An aspartate on one of the target's helices sits in the midst of this binding site, within reach of both chains of the antibody Fv that serves as the binder. The target is a Ner winged helix-turn-helix DNA-binding domain-containing protein from Nitrobacteraceae. All structures and effects here come from computation, not from experiment.

Target: MIPQGWHRADVVAAIHKRNTSLAELARNNGLADATLRAALSYPRKPSNEIIADFLGKNLHELWPHWFDSEGNLIVKTRTRSAAQRSTQKRTAKLSPTGGRV

Starting design: VH: QVQLQESGPGLVKPSETLSLTCTVSGFSISDNPWHWVRQAPGKGLEWLGVINYSGSANYNTPFTSRLTISVDTSKNQFSLKLSSVTAADTAVYYCARRWGTYLDHWGQGTLVTVSS VL: EIVLTQSPDFQSVTPKEKVTITCRASQSIYNNLHWYQQKPDQSPKLLIKHVSQLESGIPSRFSGSGSGTDFTLTINSLEAEDAATYYCQQQLPGGMTFGQGTKLEIK

Predicted complex (target, then binder):
């Protein structure tokens, strides 16, 4: 079963109870002030790891819909092939969007 | 009243494995990360490593080949094994709870002597 | 790895004097710096957290200051019971380090 994960407010509160803030924690890790707060809205493994390590929790417990039990980002859909990515980079052309990209 | 208590053999022979257990009472081991720190006689504090409830551990670089930290959440305990010990591993070994970025509770420490 | 360097290594001090101990980090650690007191044959005890926040039960003669890379522990009127070794400490993901310690003795 996938745990429910932590509400963002609970993550913020847990950080505050440990006498710091996400902005301060970000600065202590060489990041811009907002970087760790943004990781509460969008998965970004290096930032999420900083929060998880600070709390002593696994990524999967905090964000089970973003990270699997091994802490790897959960892939929801197949990405473009390597050829499509290479073509997109060199030509700046967009792949067709009709259910692909 | 969180309490931590180290236990294990106080004498270990060279080349053998040092094994210690920290028993935690008054707090769930699942709620925080847990550290091992040691202190050789007359020397400073040396961080060994950290573990969380899932068994995820990080070790201080000099110890990565010899040190294993483990956890048993059902017994509310975490443990240390240090292999291939020498006289340089003679120290007082402490377990401690991390709260955010600081160690707010420490065990009383246990002296482990490595000697023939 | 972040190295914490304390100064001095040793200090012999007269009671009632002001004592200053420094800790310098090899790179900025912002306010993520903590101080511990260790009396002979005892485990370390948390003294000050986050540079300047006294732990509960710690006397007000202890104070901390600094930011970034340079930090100071101050004892404003030394008591005999303050004879101990003092350590600074920091924690980042993947690692924790301690300063080498500063031993205070009473003259």
């Amino acid at each position: 079963m996938i745990p429910q994960g932590w509400h963002r407010a609970d993550v913020v509160a847990a950080i505050h109870k440990r006498n710091t803030s996400l902005a301060e924690l970000a600065r202590n890790n060489g990041l811009a002030d907002a970087t760790l707060r943004a990781a509460l809205s969008y998965p970004r493994k290096p930032s999420n790891e900083i929060i998880a390590d600070f709390l002593g929790k696994n990524l999967h417990e905090l964000w089970p819909h973003w990270f699997d039990s091994e802490g790897n980002l959960i892939v929801k859909t197949r990405t473009r092939s390597a050829a499509q990515r290479s073509t997109q980079k060199r030509t700046a052309k967009l792949s067709p969007t009709g259910g692909r990209v | 009243q969180v309490q931590l208590q180290e236990s294990g053999p106080g004498l270990v022979k060279p080349s053998e494995t040092l094994s210690l257990t920290c028993t935690v009472s008054g707090f769930s081991i699942s709620d925080n990360p847990w550290h091992w720190v040691r202190q050789a006689p007359g020397k400073g504090l040396e961080w060994l490593g950290v573990i969380n409830y899932s068994g995820s551990a990080n070790y201080n670089t000099p110890f990565t080949s010899r040190l294993t930290i483990s956890v048993d959440t059902s017994k509310n305990q975490f443990s240390l094994k240090l292999s291939s010990v020498t006289a340089a591993d003679t120290a007082v070994y402490y377990c401690a709870r991390r709260w955010g970025t600081y160690l707010d509770h420490w065990g009383q420490g246990t002296l482990v002597t490595v000697s023939s | 790895e972040i190295v914490l360097t304390q100064s001095p290594d040793f200090q012999s001090v007269t009671p009632k004097e002001k004592v200053t101990i420094t800790c310098r980090a090899s790179q900025s650690i912002y306010n993520n710096l903590h101080w511990y007191q260790q009396k002979p044959d005892q485990s370390p005890k948390l003294l000050i957290k986050h540079v300047s926040q006294l732990e509960s039960g710690i006397p007000s003669r202890f104070s901390g200051s600094g930011s970034g890379t340079d930090f100071t522990l101050t004892i404003n009127s030394l008591e005999a019971e303050d004879a101990a070794t003092y350590y600074c400490q920091q924690q980042l993901p993947g690692g924790m380090t301690f300063g080498q310690g500063t031993k205070l003795e009473i003259k």

Numbering runs sequentially along each chain, without an antibody scheme. At the start, the heavy chain meets target Lys17 to Asn19 and the stretch from Asp53 to Glu61, while the light chain rests on target Asn28. Each variant adds two mutations to the working design, meaning the best so far.

Should heavy-chain Y53K and light-chain P93I be adopted, the target is predicted to be held far more weakly. Heavy-chain Tyr53, in CDR-H2, lies against target Lys57 and hydrogen-bonds to Glu61. A lysine might be repelled by Lys57, but the variant has no reliable binding geometry in which to check this.

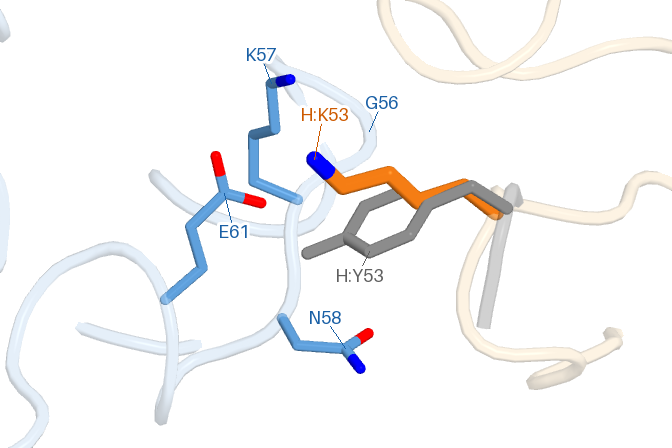
Heavy-chain Y53K on the earlier pose near target Lys57 and Glu61, with the old side chain gray, the new one orange and target residues blue. Each close-up shows one of several predicted models, with close polar atoms joined by dashes; the description keeps to bonds found in a majority of the models.

Modeling suggests that, with light-chain N31R and L92F, the binder gains affinity. In CDR-L1, Asn31 only grazes the target, whereas Arg31 rests against target Asn28 and their backbones hydrogen-bond. Light-chain Asn32 also gains a bond to target Asn29, though heavy-chain Thr101 leaves target Phe54. The new phenylalanine makes little contact, so a better-seated CDR-L1 is the likelier explanation. Both mutations enter the working design.

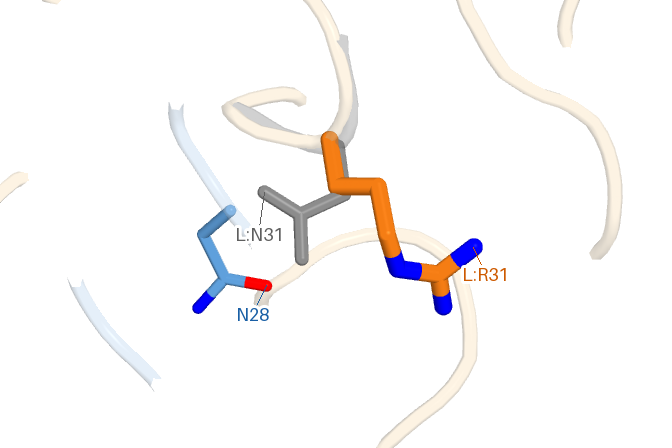
Light-chain N31R beside target Asn28, with the old binder laid onto the new pose.

The complex bearing heavy-chain R98K and light-chain F92W is expected to be far looser than with the working design. Heavy-chain Arg98, in CDR-H3, holds target Asp53 by both a salt bridge and a hydrogen bond to its backbone. The variant cannot be placed reliably, perhaps because lysine keeps the charge but lacks arginine's spread of hydrogen-bond donors.

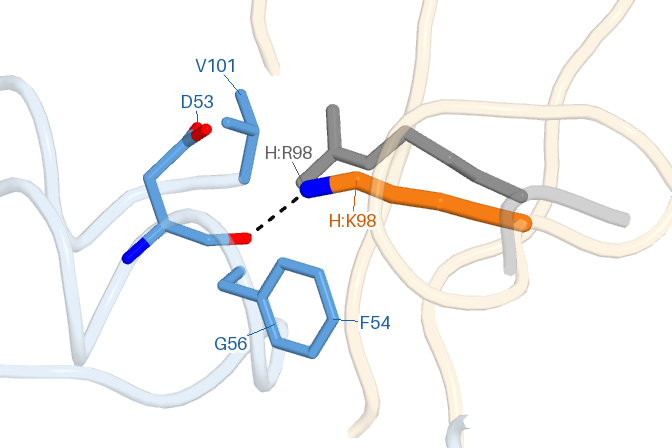
Heavy-chain R98K with target Asp53, Phe54 and Gly56.

Heavy-chain Y53E with light-chain Q91Y leaves a much weaker predicted binder. The glutamate forms a salt bridge with target Lys57 but sits near the like charge of Glu61, formerly a hydrogen-bond partner. The new light-chain tyrosine still bonds to target Asp53, so repulsion is a plausible cause, although the added bulk may also matter.

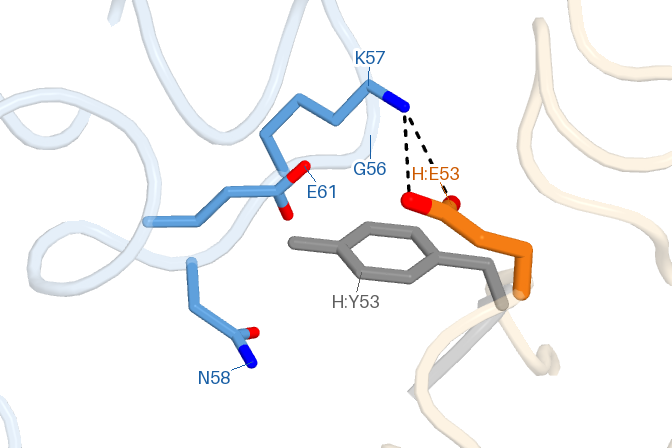
Heavy-chain Y53E with target Lys57 and Glu61.

Swapped into the working design, heavy-chain D31T and light-chain Y30F impair modeled binding. The threonine keeps the backbone hydrogen bond to target Arg18, and the phenylalanine covers target Asn29 and Gly30 as the tyrosine does. The binder shifts, but these contacts do not explain the loss.

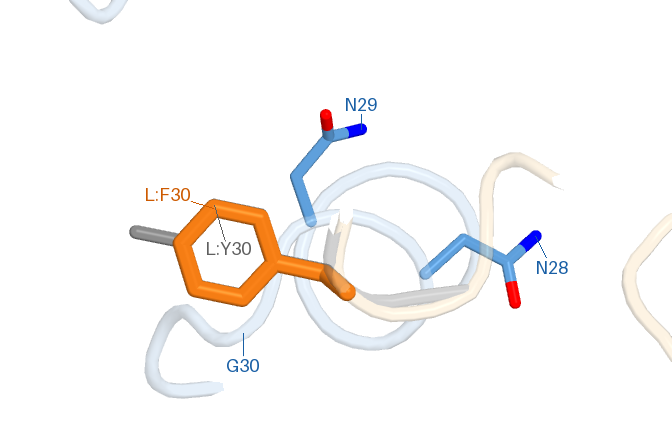
Light-chain Y30F near target Asn29 and Gly30, with the old binder laid onto the new pose.

Should heavy-chain P33L and W99D be adopted, expect the target to be held more weakly. Leucine still meets target Gly56, while aspartate replaces tryptophan's packing against target Arg18 with a salt bridge. Heavy-chain Asn32 and Asn52 lose their hydrogen bonds to target Arg18 and Gly56, respectively. The charge pair apparently does not repay these losses.

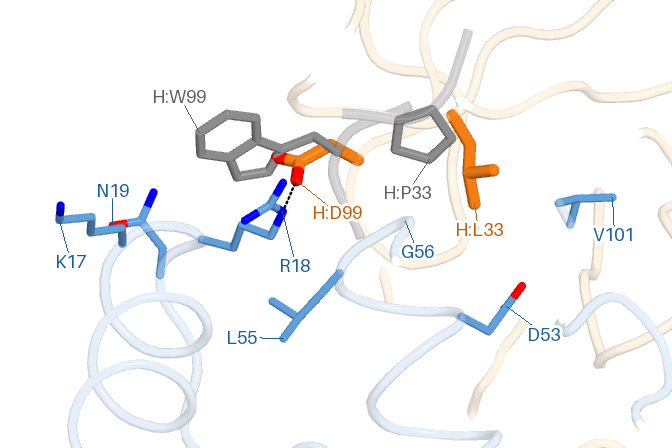
Heavy-chain P33L and W99D with target Arg18, Gly56 and their neighbors.

With light-chain R31G and P93N, modeling suggests that the binder loses affinity. Glycine keeps a backbone bond to target Asn28 but has no side chain to lay against it, and asparagine gives up proline's contact with target Asp53. Other hydrogen bonds go too, and new heavy-chain contacts with target Lys17 and Lys57 seem not to compensate.

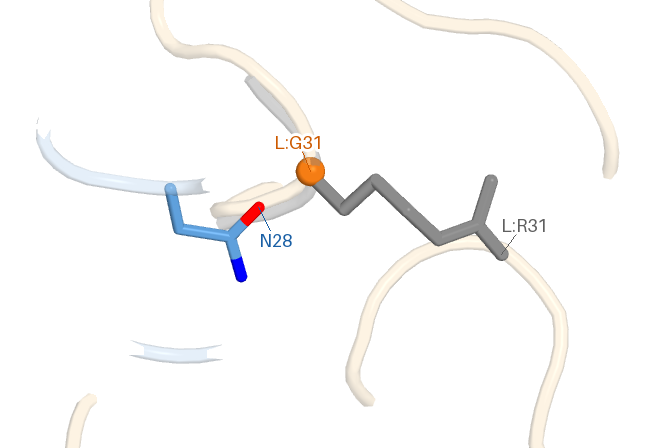
Light-chain R31G beside target Asn28, with the old binder laid onto the new pose.

The complex carrying heavy-chain N52R and light-chain Q91N is predicted to be much looser. Heavy-chain Asn52 hydrogen-bonds to target Asn58 and the Gly56 backbone, and light-chain Gln91 to target Asp53. Neither replacement holds a lasting contact, and light-chain Pro93 also comes off Asp53. Asparagine may be too short to stand in for the glutamine.

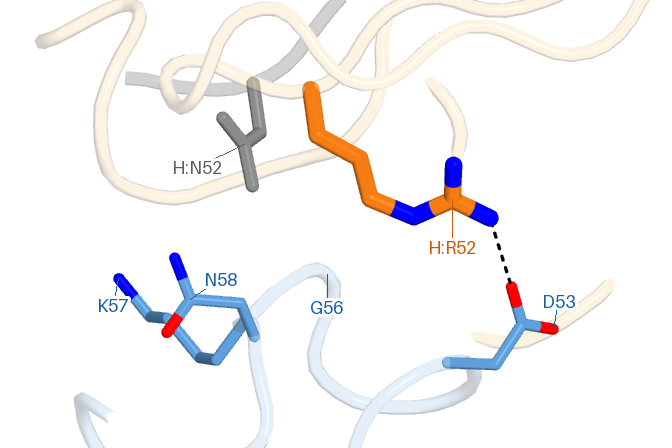
Heavy-chain N52R with target Gly56, Lys57 and Asn58.

Heavy-chain S54G and R98N leave a far weaker binder in the models, with no dependable placement. Glycine removes the hydroxyl that bonds to target Asn58, and asparagine has neither the charge nor the reach that arginine uses at target Asp53. Either loss could contribute.

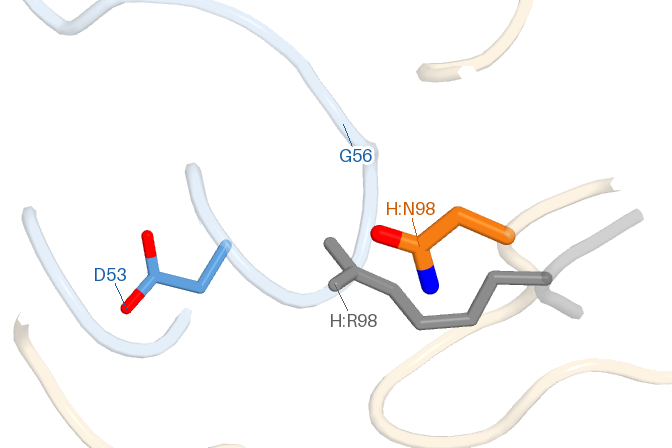
Heavy-chain R98N with target Asp53 and Gly56.

Swapped in together, heavy-chain Y53H and light-chain I29V boost predicted binding. Histidine still lies against target Lys57 and bonds to Glu61, and heavy-chain Ser56 gains a bond to target Asn58. The smaller ring may let CDR-H2 settle better, while the valine, like the isoleucine, only brushes target Asn28. Both mutations are carried forward.

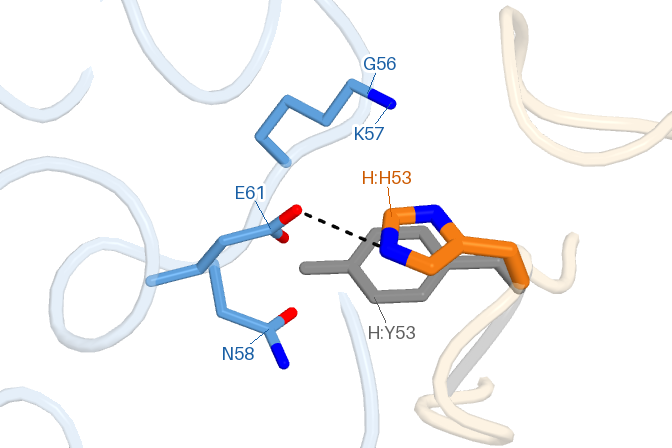
Heavy-chain Y53H with target Lys57, Asn58 and Glu61.

Should heavy-chain W99T and light-chain F92H be adopted, the computed hold on the target becomes far weaker. Tryptophan's packing against target Arg18 disappears, and the binder sits in a different orientation where both new residues hardly reach the target. The broad indole may help fix the original arrangement.

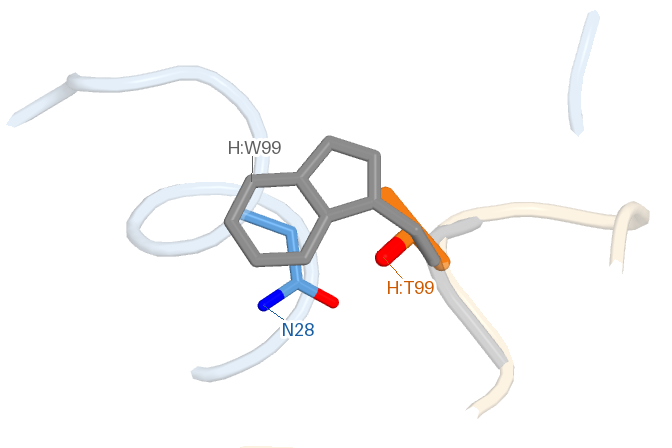
Heavy-chain W99T near target Asn28, with the old binder laid onto the new pose.

Modeling suggests that, with heavy-chain N52F and light-chain N32R, the binder loses much of its affinity. Phenylalanine rests on target Gly56 but cannot make asparagine's hydrogen bonds, and heavy-chain Ser54 and Ser56 also let go of target Asn58. The new arginine preserves the bond to target Asn29, which points toward the disrupted CDR-H2 network.

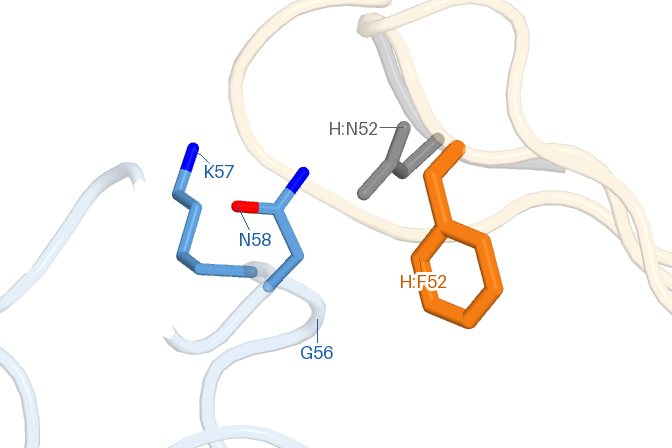
Heavy-chain N52F with target Gly56, Lys57 and Asn58.

With light-chain Y30G and P93Y, the modeled complex is far looser. The new tyrosine meets target Glu49 and Ile50, hydrogen-bonding to the former, but glycine uncovers target Asn29 and Gly30. The binder shifts, and light-chain Arg31 and Asn32 lose their grip on target Asn28 and Asn29. Losing so much CDR-L1 contact probably outweighs the gain.

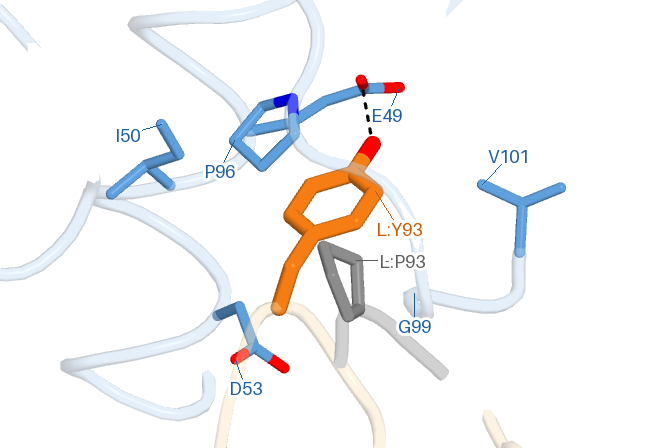
Light-chain P93Y with target Glu49, Ile50 and Asp53.

Light-chain P93N and G94T are predicted to leave a much weaker binder. Proline's packing against target Asp53 is lost, neither new residue stays in contact, and light-chain Gln91 loses its bond to that aspartate as the binder moves. Replacing a proline and a glycine together may reshape CDR-L3.

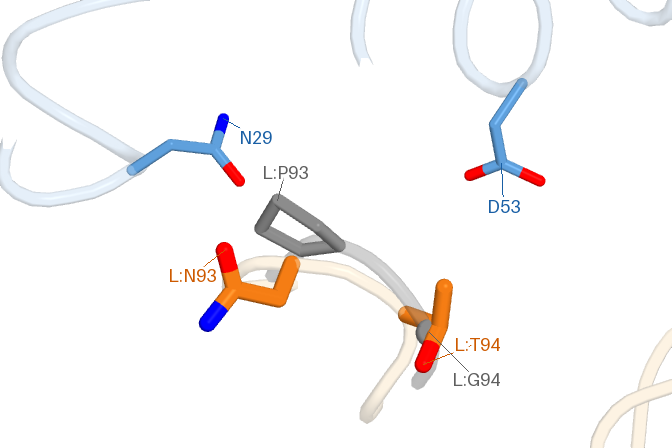
Light-chain P93N and G94T near target Asn29 and Asp53, with the old binder laid onto the new pose.

Introduced into the working design, heavy-chain S56T and G100Y sharply impair computed binding. Threonine keeps serine's bond to target Asn58. Where glycine makes scant contact, tyrosine presses against target Leu25 and Phe54 and bonds to Asn29. The binder shifts, however, so making room for the ring may cost more than those contacts return.

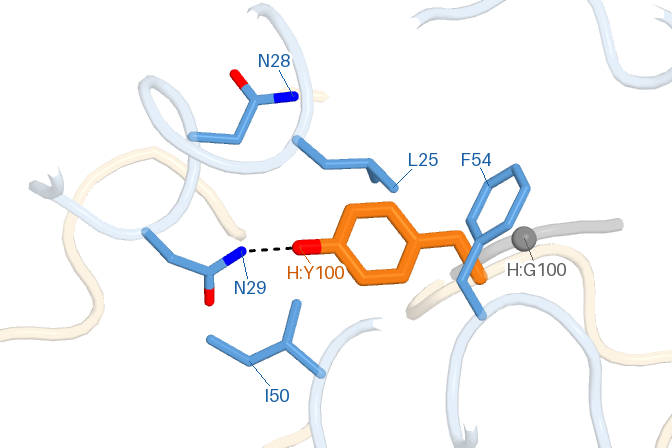
Heavy-chain G100Y with target Leu25, Asn29 and Phe54.

Should heavy-chain S56N and R98N be adopted, the target is expected to be held far more weakly. No trustworthy pose emerges, so the fate of the bond from position 56 to target Asn58 is unknown. Removing arginine's salt bridge to target Asp53 is again a likely cause.

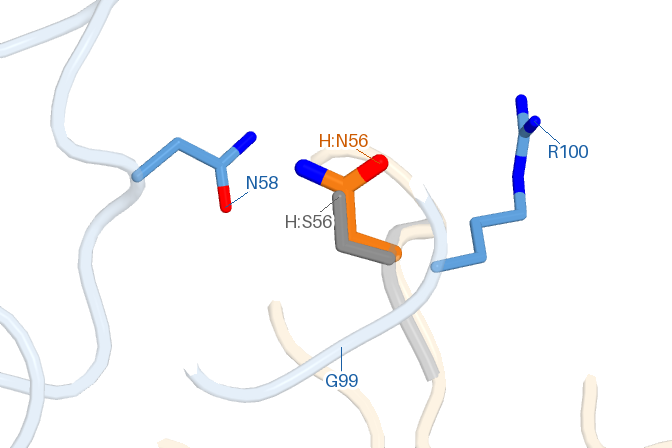
Heavy-chain S56N on the earlier pose near target Asn58.

Modeling suggests that, with heavy-chain N52R and light-chain P93L, the binder gains affinity. Leucine extends proline's packing from target Asp53 to Glu49 and adds a backbone hydrogen bond to Asp53. Arginine trades asparagine's hydrogen bonds for contact with target Gly56. Since N52R also appears in a much poorer variant, leucine is the likelier contributor, though neither is tested alone. Both join the working design.

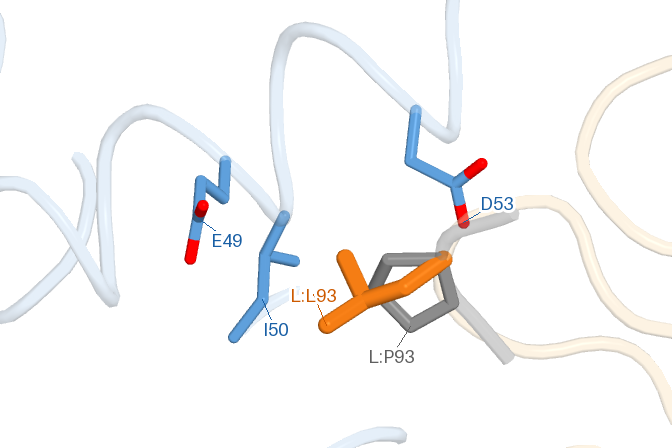
Light-chain P93L with target Glu49, Ile50 and Asp53.

The complex bearing heavy-chain D31F and G100Y is predicted to be far looser, with no well-defined geometry. Heavy-chain Asp31 bonds to target Arg18 through its backbone, which phenylalanine could in principle still do. That casts more suspicion on the tyrosine, though two bulky additions cannot be separated here.

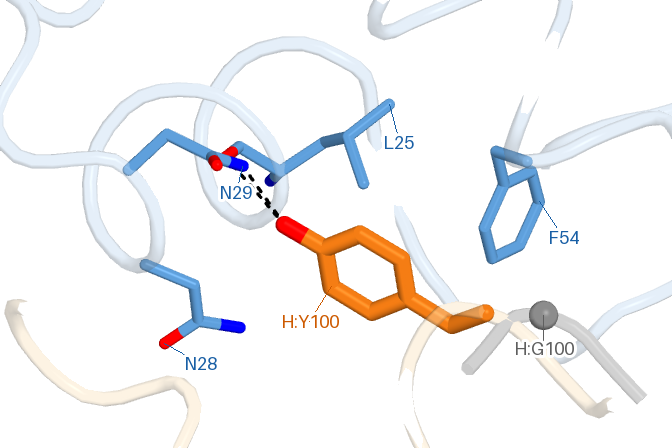
Heavy-chain G100Y with target Leu25, Asn28, Asn29 and Phe54.

The best design overall carries heavy-chain N52R and Y53H with light-chain I29V, N31R, L92F and P93L, and its predicted binding is far better than that of the start.

Final design: VH: QVQLQESGPGLVKPSETLSLTCTVSGFSISDNPWHWVRQAPGKGLEWLGVIRHSGSANYNTPFTSRLTISVDTSKNQFSLKLSSVTAADTAVYYCARRWGTYLDHWGQGTLVTVSS VL: EIVLTQSPDFQSVTPKEKVTITCRASQSVYRNLHWYQQKPDQSPKLLIKHVSQLESGIPSRFSGSGSGTDFTLTINSLEAEDAATYYCQQQFLGGMTFGQGTKLEIK

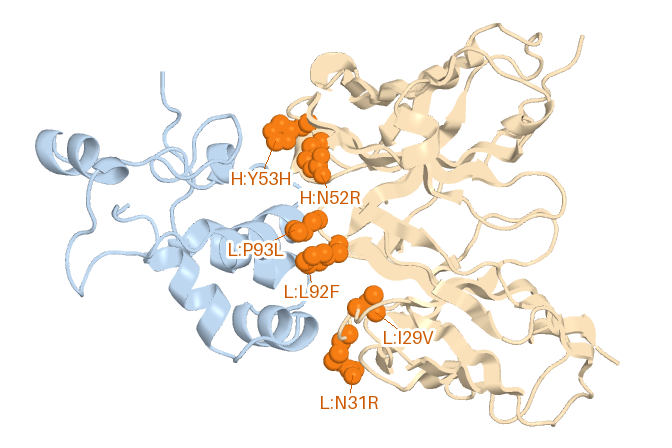
The whole final complex, with the target pale blue, the binder pale orange and side chains that differ from the start as orange spheres.

The predictions favor a binder that surrounds target Asp53 with heavy-chain Arg98 and light-chain Gln91, Leu93 and Gly94. Hydrophobicity alone may not suffice at light-chain 93, since the isoleucine and tyrosine variants fare badly. On the heavy chain, they favor tryptophan at 99 against target Arg18, a hydrogen-bonding ring at 53 for target Lys57 and Glu61, and serine at 54 for target Asn58. On the light chain, they favor Tyr30, Arg31 and Asn32, which pack and hydrogen-bond along target Asn28 to Gly30.

Because the mutations come in pairs, each preference is an inference. With that caveat, the predictions argue against replacing heavy-chain Arg98 or Trp99, putting lysine or glutamate at heavy-chain 53, adding a bulky ring at heavy-chain 52 or 100, or trimming light-chain 30 or 31 to glycine.